Engineer: The target is a toxin from Gammaproteobacteria, with this sequence: MVANTLVLKPRAEQDLERIFEYSYTEFGWQQAQQYISDLDQTFQTLAASTDLAINYDHVRPGLKAFPVGAHIVFFRATDTGIEVIRVLHQSMDYPRHV

The starting minibinder is: SVLREFRKLSPALQSEFLREFERFRAEGEGVSASFSEEEIIEFFRFLQEMEDLSPLLRRVAIRRAFRMYFEGKRELLEEFR

The two are predicted to dock like this:
């Protein structure tokens, strides 16, 4: 059975909440729901195949990154899936925020 | 009624809503108790659009949507006058 686990660290959970709020405020419920759906699909894909991600070991051992829409997902692989550390807007100076 | 519309949600959505409602009650003593029946029913219809999300992302989205919808609902309703 393929039981890929998805874990969100508290800061990543907050990132997603803010992304949802921003998307809703600027573009409405439908766009916000669609963007969260896109992120969800990306997380599931990464949890099944972490090799798709960019290796960021030079910043933090085990750190991986993957772009989705206007954001970059920072995560690490686990024995059963992934742990999402942050989801940051790609326009940010994200090395200062990870 | 609210109960009738609640029962239209899938069991997963029902559980997510009740869990977030209890969380807000436990954490936010400042949460307004002024929820109209119509506001709650409208929120249930929005929840149905989140049915296809994974359980974890659904939980995050519902948590935020719940907070935005019920904590700011009066403001949003006035925009449609």
């Amino acid at each position: 059975m393929v039981a890929n686990t998805l874990v969100l660290k508290p800061r990543a959970e907050q990132d997603l909440e803010r992304i949802f709020e921003y998307s809703y405020t600027e573009f409405g419920w439908q766009q916000a729901q669609q963007y969260i759906s896109d992120l969800d699909q990306t997380f599931q894909t990464l949890a099944a195949s972490t090799d798709l991600a960019i290796n960021y070991d030079h910043v933090r051992p085990g750190l991986k990154a993957f772009p989705v829409g206007a954001h970059i997902v920072f995560f690490r692989a686990t024995d059963t899936g992934i742990e999402v550390i942050r989801v940051l807007h790609q326009s940010m100076d994200y090395p200062r925020h990870v | 009624s609210v109960l009738r519309e609640f029962r239209k949600l899938s069991p997963a959505l029902q559980s997510e809503f009740l869990r977030e409602f209890e969380r807000f009650r436990a954490e936010g003593e400042g949460v307004s108790a002024s929820f109209s029946e119509e506001e709650i029913i409208e929120f249930f219809r929005f929840l149905q659009e989140m049915e296809d999300l994974s359980p974890l992302l659904r939980r995050v989205a519902i948590r935020r949507a719940f907070r935005m919808y019920f904590e700011g609902k009066r403001e949003l309703l006035e925009e449609f006058r």

Analyst: All the structures and changes in binding here are computed, not measured.

Engineer: What does E49N do? The binder's E49, in helix 3, makes a backbone hydrogen bond to the target's Q33.

Analyst: Computed binding is about the same, so the starting design remains the template. N49 keeps that bond and also rests against Q33. A backbone bond needs no particular side chain, which may explain the tolerance.

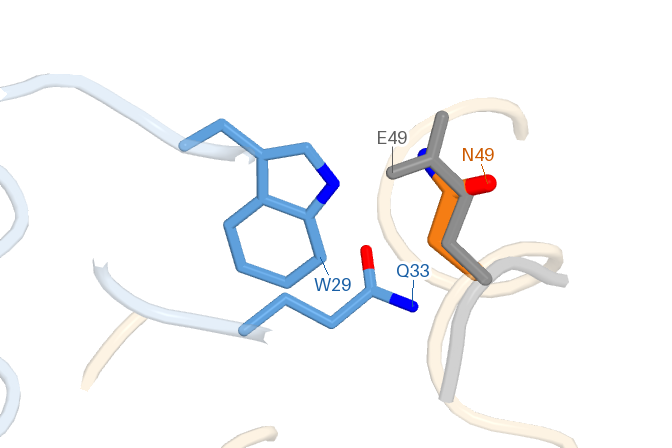
E49N beside the target's W29 and Q33, with the old side chain in gray, the new one in orange and target residues in blue. These views use one predicted model apiece and draw its polar contacts as dashes; the text follows the consensus of the predictions, so the two can differ.

Engineer: How about S54A, A61I and M68R together? The binder's loop residue S54 hydrogen-bonds to the target's D40. In helix 4, A61 grazes the target's F20 and I36, while M68 lies against its F20, E21 and Y24.

Analyst: The calculation disfavors this mutant, and the template stands. The binder has no reliable placement, so its new contacts are unknown. Losing the serine hydroxyl, crowding position 61 or putting a charge beside aromatic rings could each hurt, but their effects can't be separated.

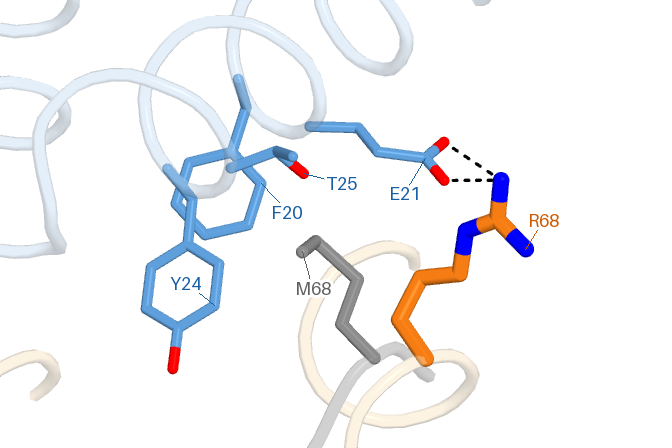
M68R with the target's F20, E21, Y24 and T25.

Engineer: And D52A? That binder loop residue only brushes the target's D40.

Analyst: Predicted affinity hardly moves, and the mutation is not kept. A52 is just as marginal a contact. Removing a negative charge near D40 might seem useful, but the two are probably too loosely associated for it to matter.

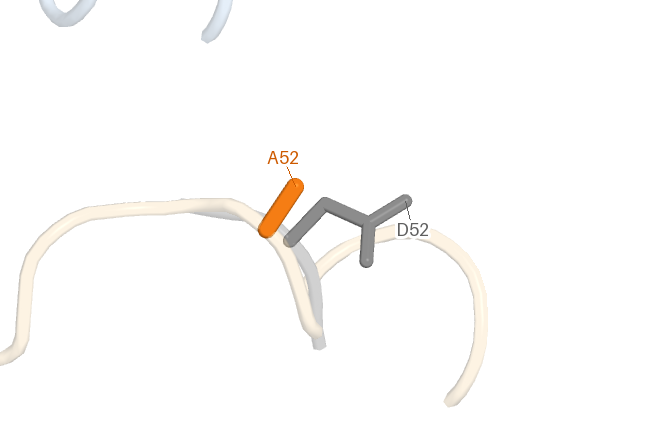
D52A, with no target residue near enough to be drawn.

Engineer: What if A61V is made alone, at the helix 4 position that just reaches the target's F20 and I36?

Analyst: The modelled interface improves, and this becomes the template. V61 sits firmly against both residues, and the binder's L57 gains contact with the target's L16. Valine's extra methyl groups probably fill a hydrophobic gap that alanine leaves open.

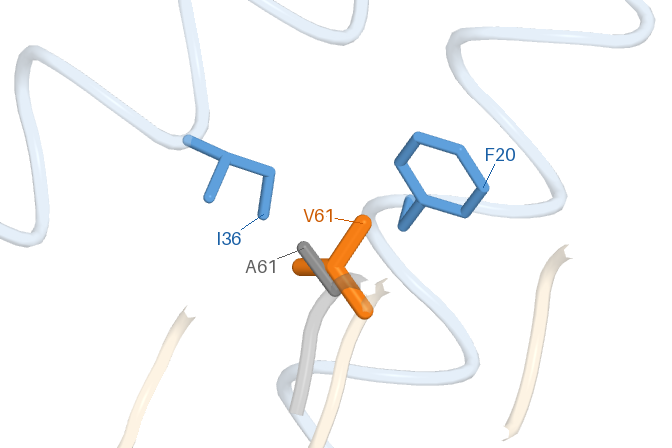
A61V with the target's F20 and I36.

Engineer: Then L53N, in the binder's loop. The leucine covers the target's I36, S37 and D40.

Analyst: This mutant is predicted to bind more weakly, so leucine stays. N53 has no lasting contact with the target. A short, polar amide is likely a poor replacement for a hydrocarbon side chain next to I36.

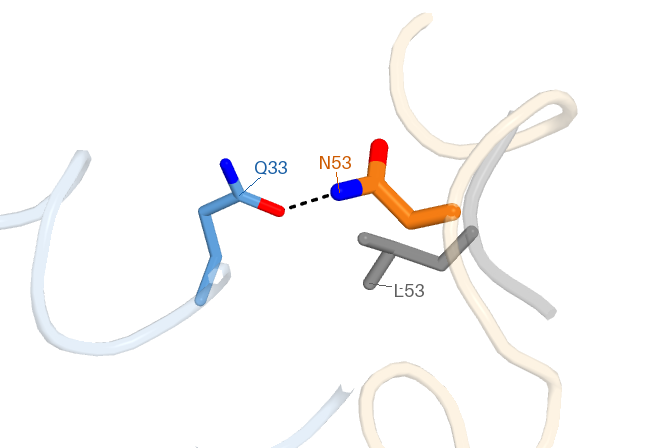
L53N near the target's Q33, with the old binder laid onto the new pose.

Engineer: What happens with R63N? On the binder's helix 4, R63 forms salt bridges with the target's E13 and E17.

Analyst: Computed binding goes down, and the template is unchanged. N63 no longer engages the target. Asparagine has neither arginine's reach nor its positive charge, and these glutamates appear to reward that combination.

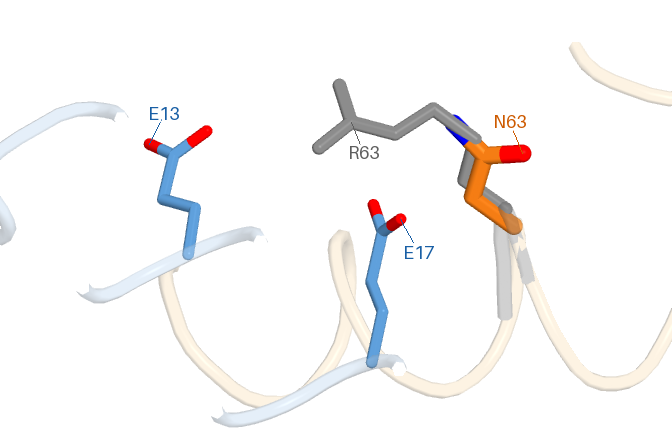
R63N with the target's E13 and E17.

Engineer: Its neighbor R64 lies along the target's E17 and F20 and forms a salt bridge with E21. What about R64H?

Analyst: Predicted affinity is lower, so arginine is retained. H64 touches F20 and E21, but the salt bridge is gone and the binder shifts. Some contacts appear elsewhere, while the binder's L53 leaves the target's I36 and S37. Histidine, shorter and mostly neutral, probably cannot hold the helix in the same place.

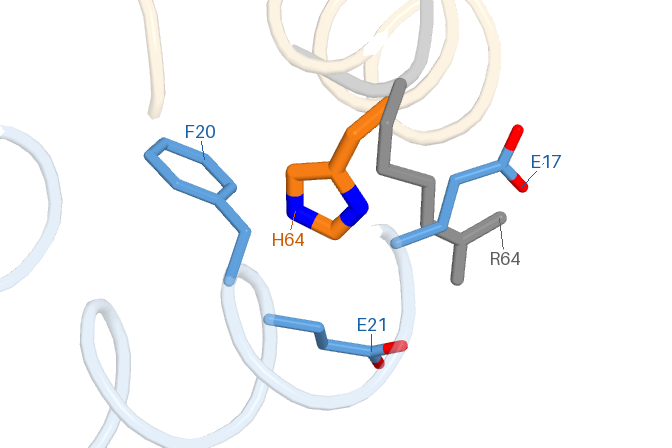
R64H with the target's E17, F20 and E21.

Engineer: Next is A65L, also in helix 4. In the template, this alanine touches the target's F20.

Analyst: The calculation favors it, and A65L joins A61V in the template. L65 reaches the target's Y24 as well as F20, so the likely benefit is more hydrophobic surface buried against aromatic rings. Elsewhere, the binder's E49 gains a hydrogen bond to the target's W29, and its R64 gains a salt bridge with the target's E17.

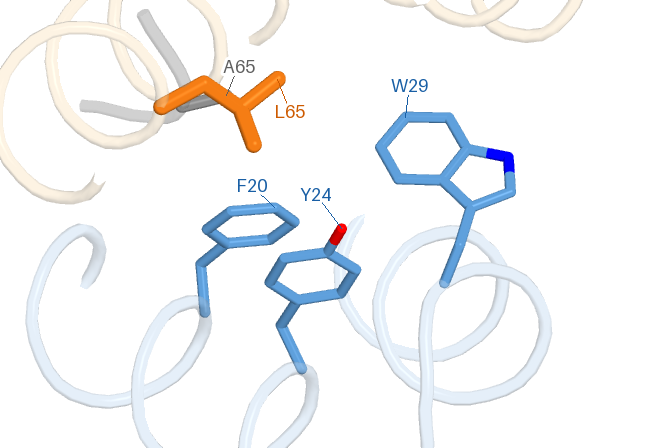
A65L with the target's F20, Y24 and W29.

Engineer: And L57Y? The leucine, early in the binder's helix 4, nestles against the target's D40 and F43.

Analyst: The modelled interface deteriorates sharply, and the mutant is dropped. No dependable bound arrangement emerges, so there are no new contacts to interpret. A plausible reason is that tyrosine's rigid ring and hydroxyl need more room than this site offers.

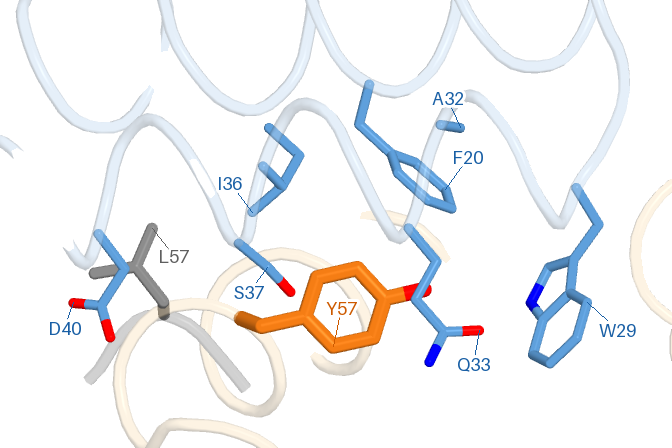
L57Y with the target's F20, W29, A32, Q33, I36, S37 and D40.

Engineer: What about A33G, in a binder loop that has no persistent contact with the target?

Analyst: There is no appreciable change in computed binding, and the template keeps alanine. G33 also stays clear of the target. A salt bridge appears between the binder's R59 and the target's E13, without an evident benefit.

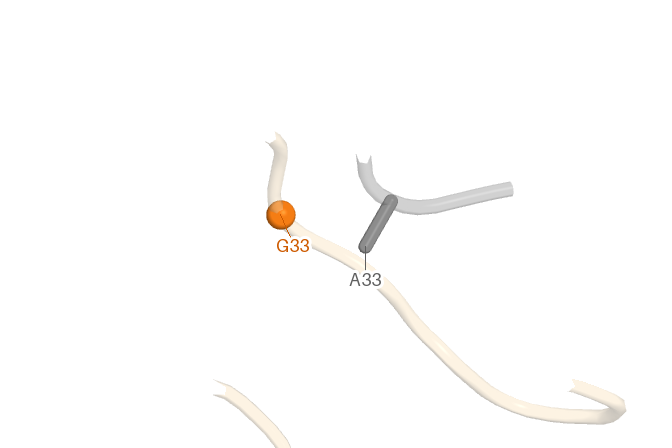
A33G, with no target residue within drawing range.

Engineer: Back at the binder's L53, which rests on the target's I36, S37 and D40, how does L53M fare?

Analyst: It is predicted to bind more tightly and is carried forward. M53 touches the same residues, so the contacts alone don't explain the gain. Methionine's flexible chain may fit this surface more closely while keeping the nonpolar character that asparagine lacks.

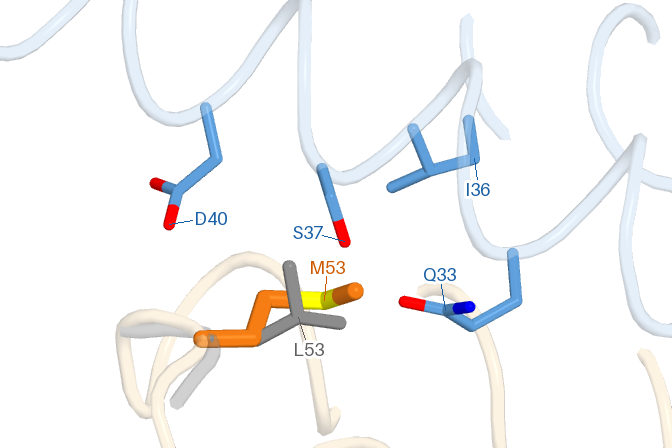
L53M with the target's Q33, I36, S37 and D40.

Engineer: Does R67A matter? That arginine is on the binder's helix 4 but makes no regular contact with the target.

Analyst: The calculation is essentially indifferent, so the template stays as it is. A67 makes no contact either. Unlike R63 and R64, this arginine has no steady acidic partner on the target, so its charge presumably adds little.

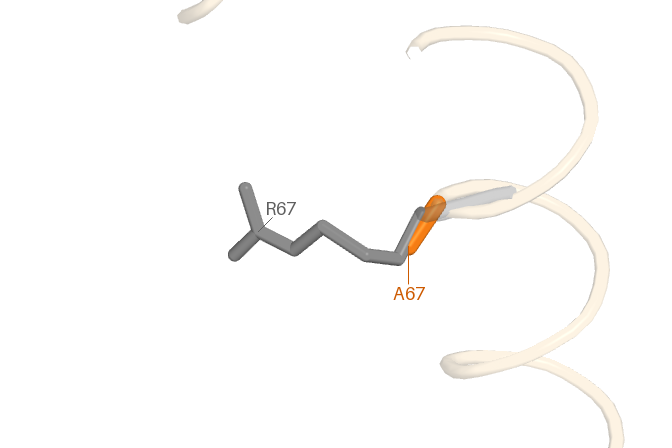
R67A, with no target residue close enough to show.

Engineer: Now take E49D, D52G and G72A together. The binder's E49 currently hydrogen-bonds to the target's W29 and Q30 and leans on W29. Neither D52 in the loop nor G72 in helix 4 has a stable target contact.

Analyst: Predicted affinity is higher, and all three enter the template. D49 keeps both kinds of contact with W29 but loses Q30, while G52 and A72 remain off the interface. The contacts don't account for the result. Glycine may ease the loop's turn and alanine may steady the helix, but no single mutation can be credited.

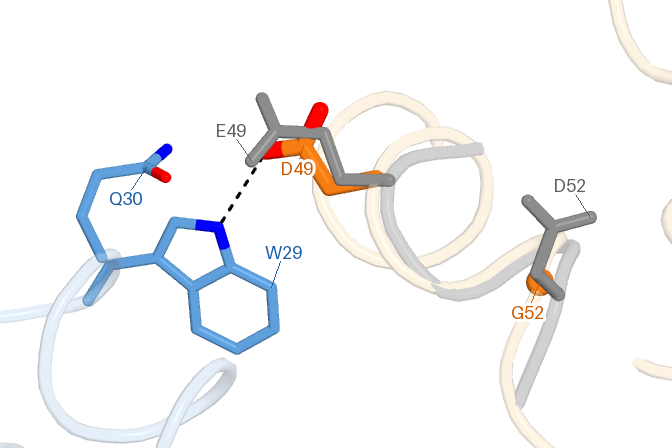
E49D and D52G with the target's W29 and Q30.

Engineer: What does F46H do? This phenylalanine in the binder's helix 3 sits against the target's W29.

Analyst: Computed binding falls, and phenylalanine stays. H46 still touches W29 and even adds a hydrogen bond to it, but the binder's Y69 loses its hydrogen bond to the target's Y24. The tryptophan seems to prefer a larger, nonpolar ring here, and a new polar bond need not bring a net gain.

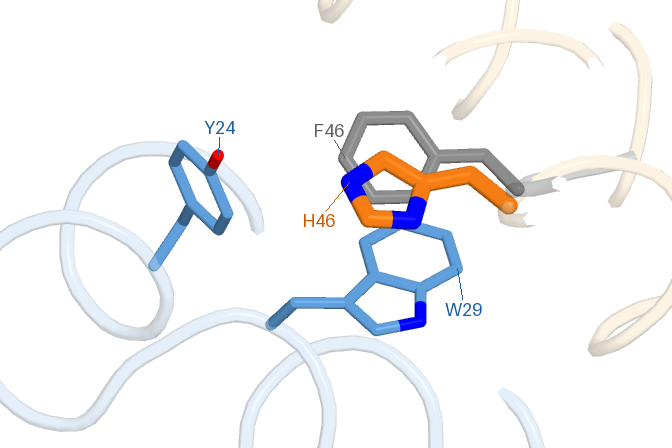
F46H with the target's Y24 and W29.

Engineer: Consider L47A, D49G and L56E. In the binder's helix 3, L47 has no consistent target contact, while D49 touches and hydrogen-bonds to the target's W29. L56, in helix 4, meets the target's strand residues L6 and L8.

Analyst: The mutant is strongly disfavored by the calculation, and none of it is kept. G49 gives up W29 for a backbone bond to the target's Q33, E56 retains only L8, and A47 stays out of contact. A charge beside the leucines and the lost grip on W29 are both plausible causes. Trimming L47 could also loosen the binder's own fold.

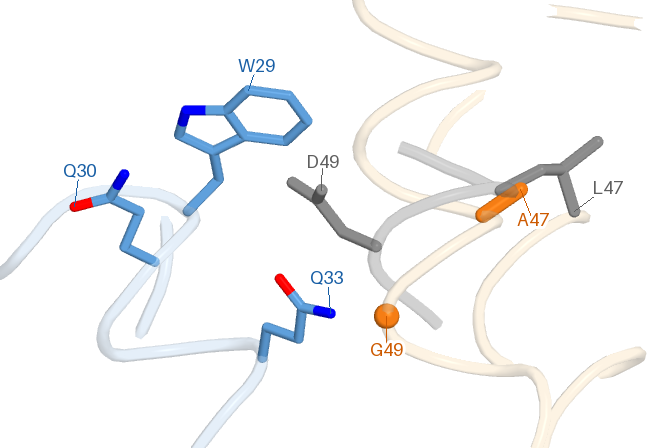
D49G and L47A with the target's W29, Q30 and Q33.

Engineer: And L65V? In the template, the binder's L65 now spans the target's F20, Y24 and W29.

Analyst: Predicted affinity is far lower, so leucine remains. V65 reaches only F20. The binder's M53, V61 and Y69 also lose their respective contacts with the target's S37, I36 and Y24. Like alanine, valine is probably too short to span these rings, and its branching near the backbone is less suited to a helix.

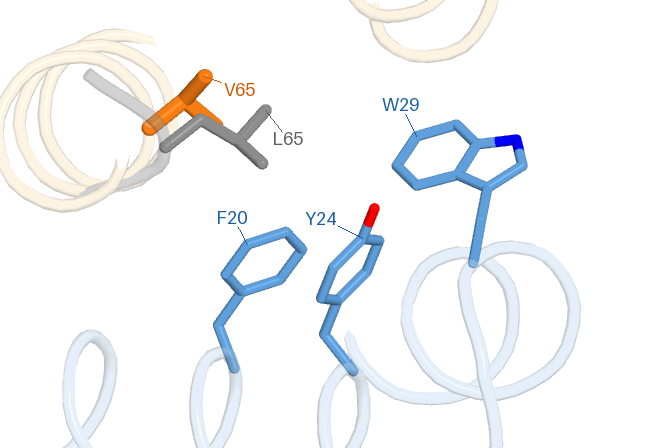
L65V with the target's F20, Y24 and W29.

Engineer: What about L76A, farther along the binder's helix 4, where the leucine doesn't engage the target?

Analyst: Computed binding holds roughly level, and the mutation is not adopted. A76 is likewise off the interface, which is probably why the smaller side chain makes little difference.

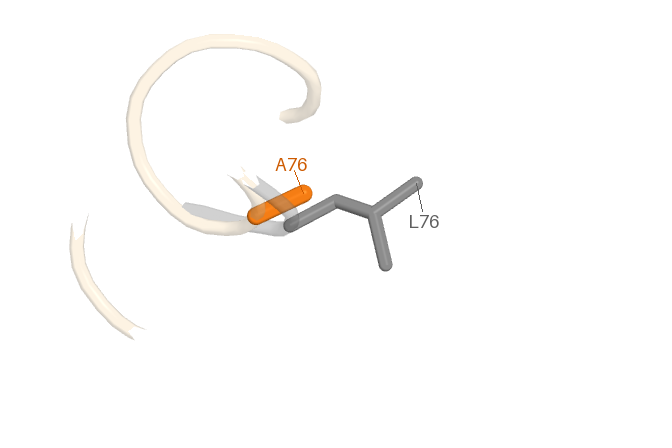
L76A, with no target residue near enough to appear.

Engineer: How do F46Y, M53H and M68L do together? The binder's F46 touches the target's W29, M53 covers its I36, S37 and D40, and M68 lies on its F20, E21 and Y24.

Analyst: The modelled interface deteriorates severely, and the template is retained. The binder's position is too uncertain to assign contacts. Histidine at 53 could share asparagine's apparent problem of polarity, but an added hydroxyl at 46 or a branched chain at 68 could matter too.

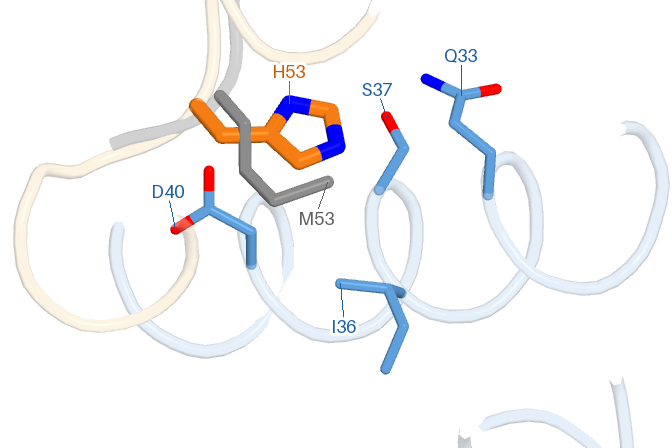
M53H with the target's Q33, I36, S37 and D40.

Engineer: Which design comes out best overall?

Analyst: The one carrying E49D, D52G, L53M, A61V, A65L and G72A. It is predicted to bind far more tightly than the starting design, with a confidently modelled interface. Its sequence is: SVLREFRKLSPALQSEFLREFERFRAEGEGVSASFSEEEIIEFFRFLQDMEGMSPLLRRVVIRRLFRMYFEAKRELLEEFR

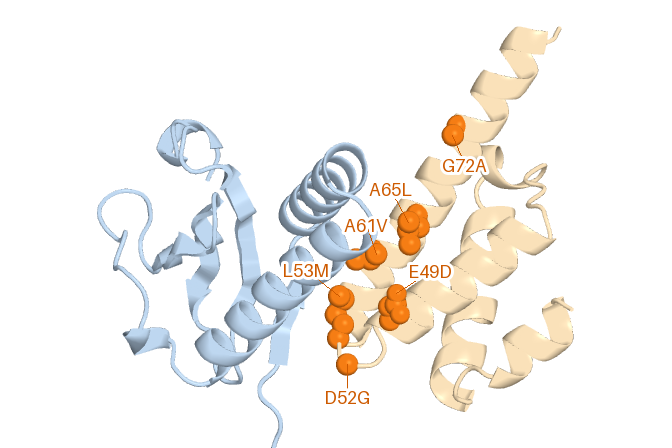
The final complex, with the target in pale blue, the binder in pale orange and the side chains that differ from the start as orange spheres.

Engineer: So what does this target want from a binder?

Analyst: The predictions favor well-fitted hydrophobic side chains over the target's F20, Y24, W29 and I36. On the binder, that means valine at 61, leucine at 65, phenylalanine at 46 and methionine at 53, with leucine at 57 reaching the target's F43. Beside that patch, they favor long, positive side chains, with the binder's R63 and R64 facing the target's E13, E17 and E21.

Other binder contacts are less well tested on their own. M50 and D49 meet the target's W29, L56 covers its L6 and L8, V60 meets its L16, and M68 lies on its F20 and Y24. The binder's S54 and Y69 hydrogen-bond to the target's D40 and Y24, respectively.

The calculations argue against a short side chain at binder position 65, a bulky tyrosine at 57, polar replacements such as histidine at 46 or asparagine at 53, and shorter, neutral substitutes for R63 or R64. Single mutations away from the interface, at binder positions 33, 67 and 76, make little predicted difference.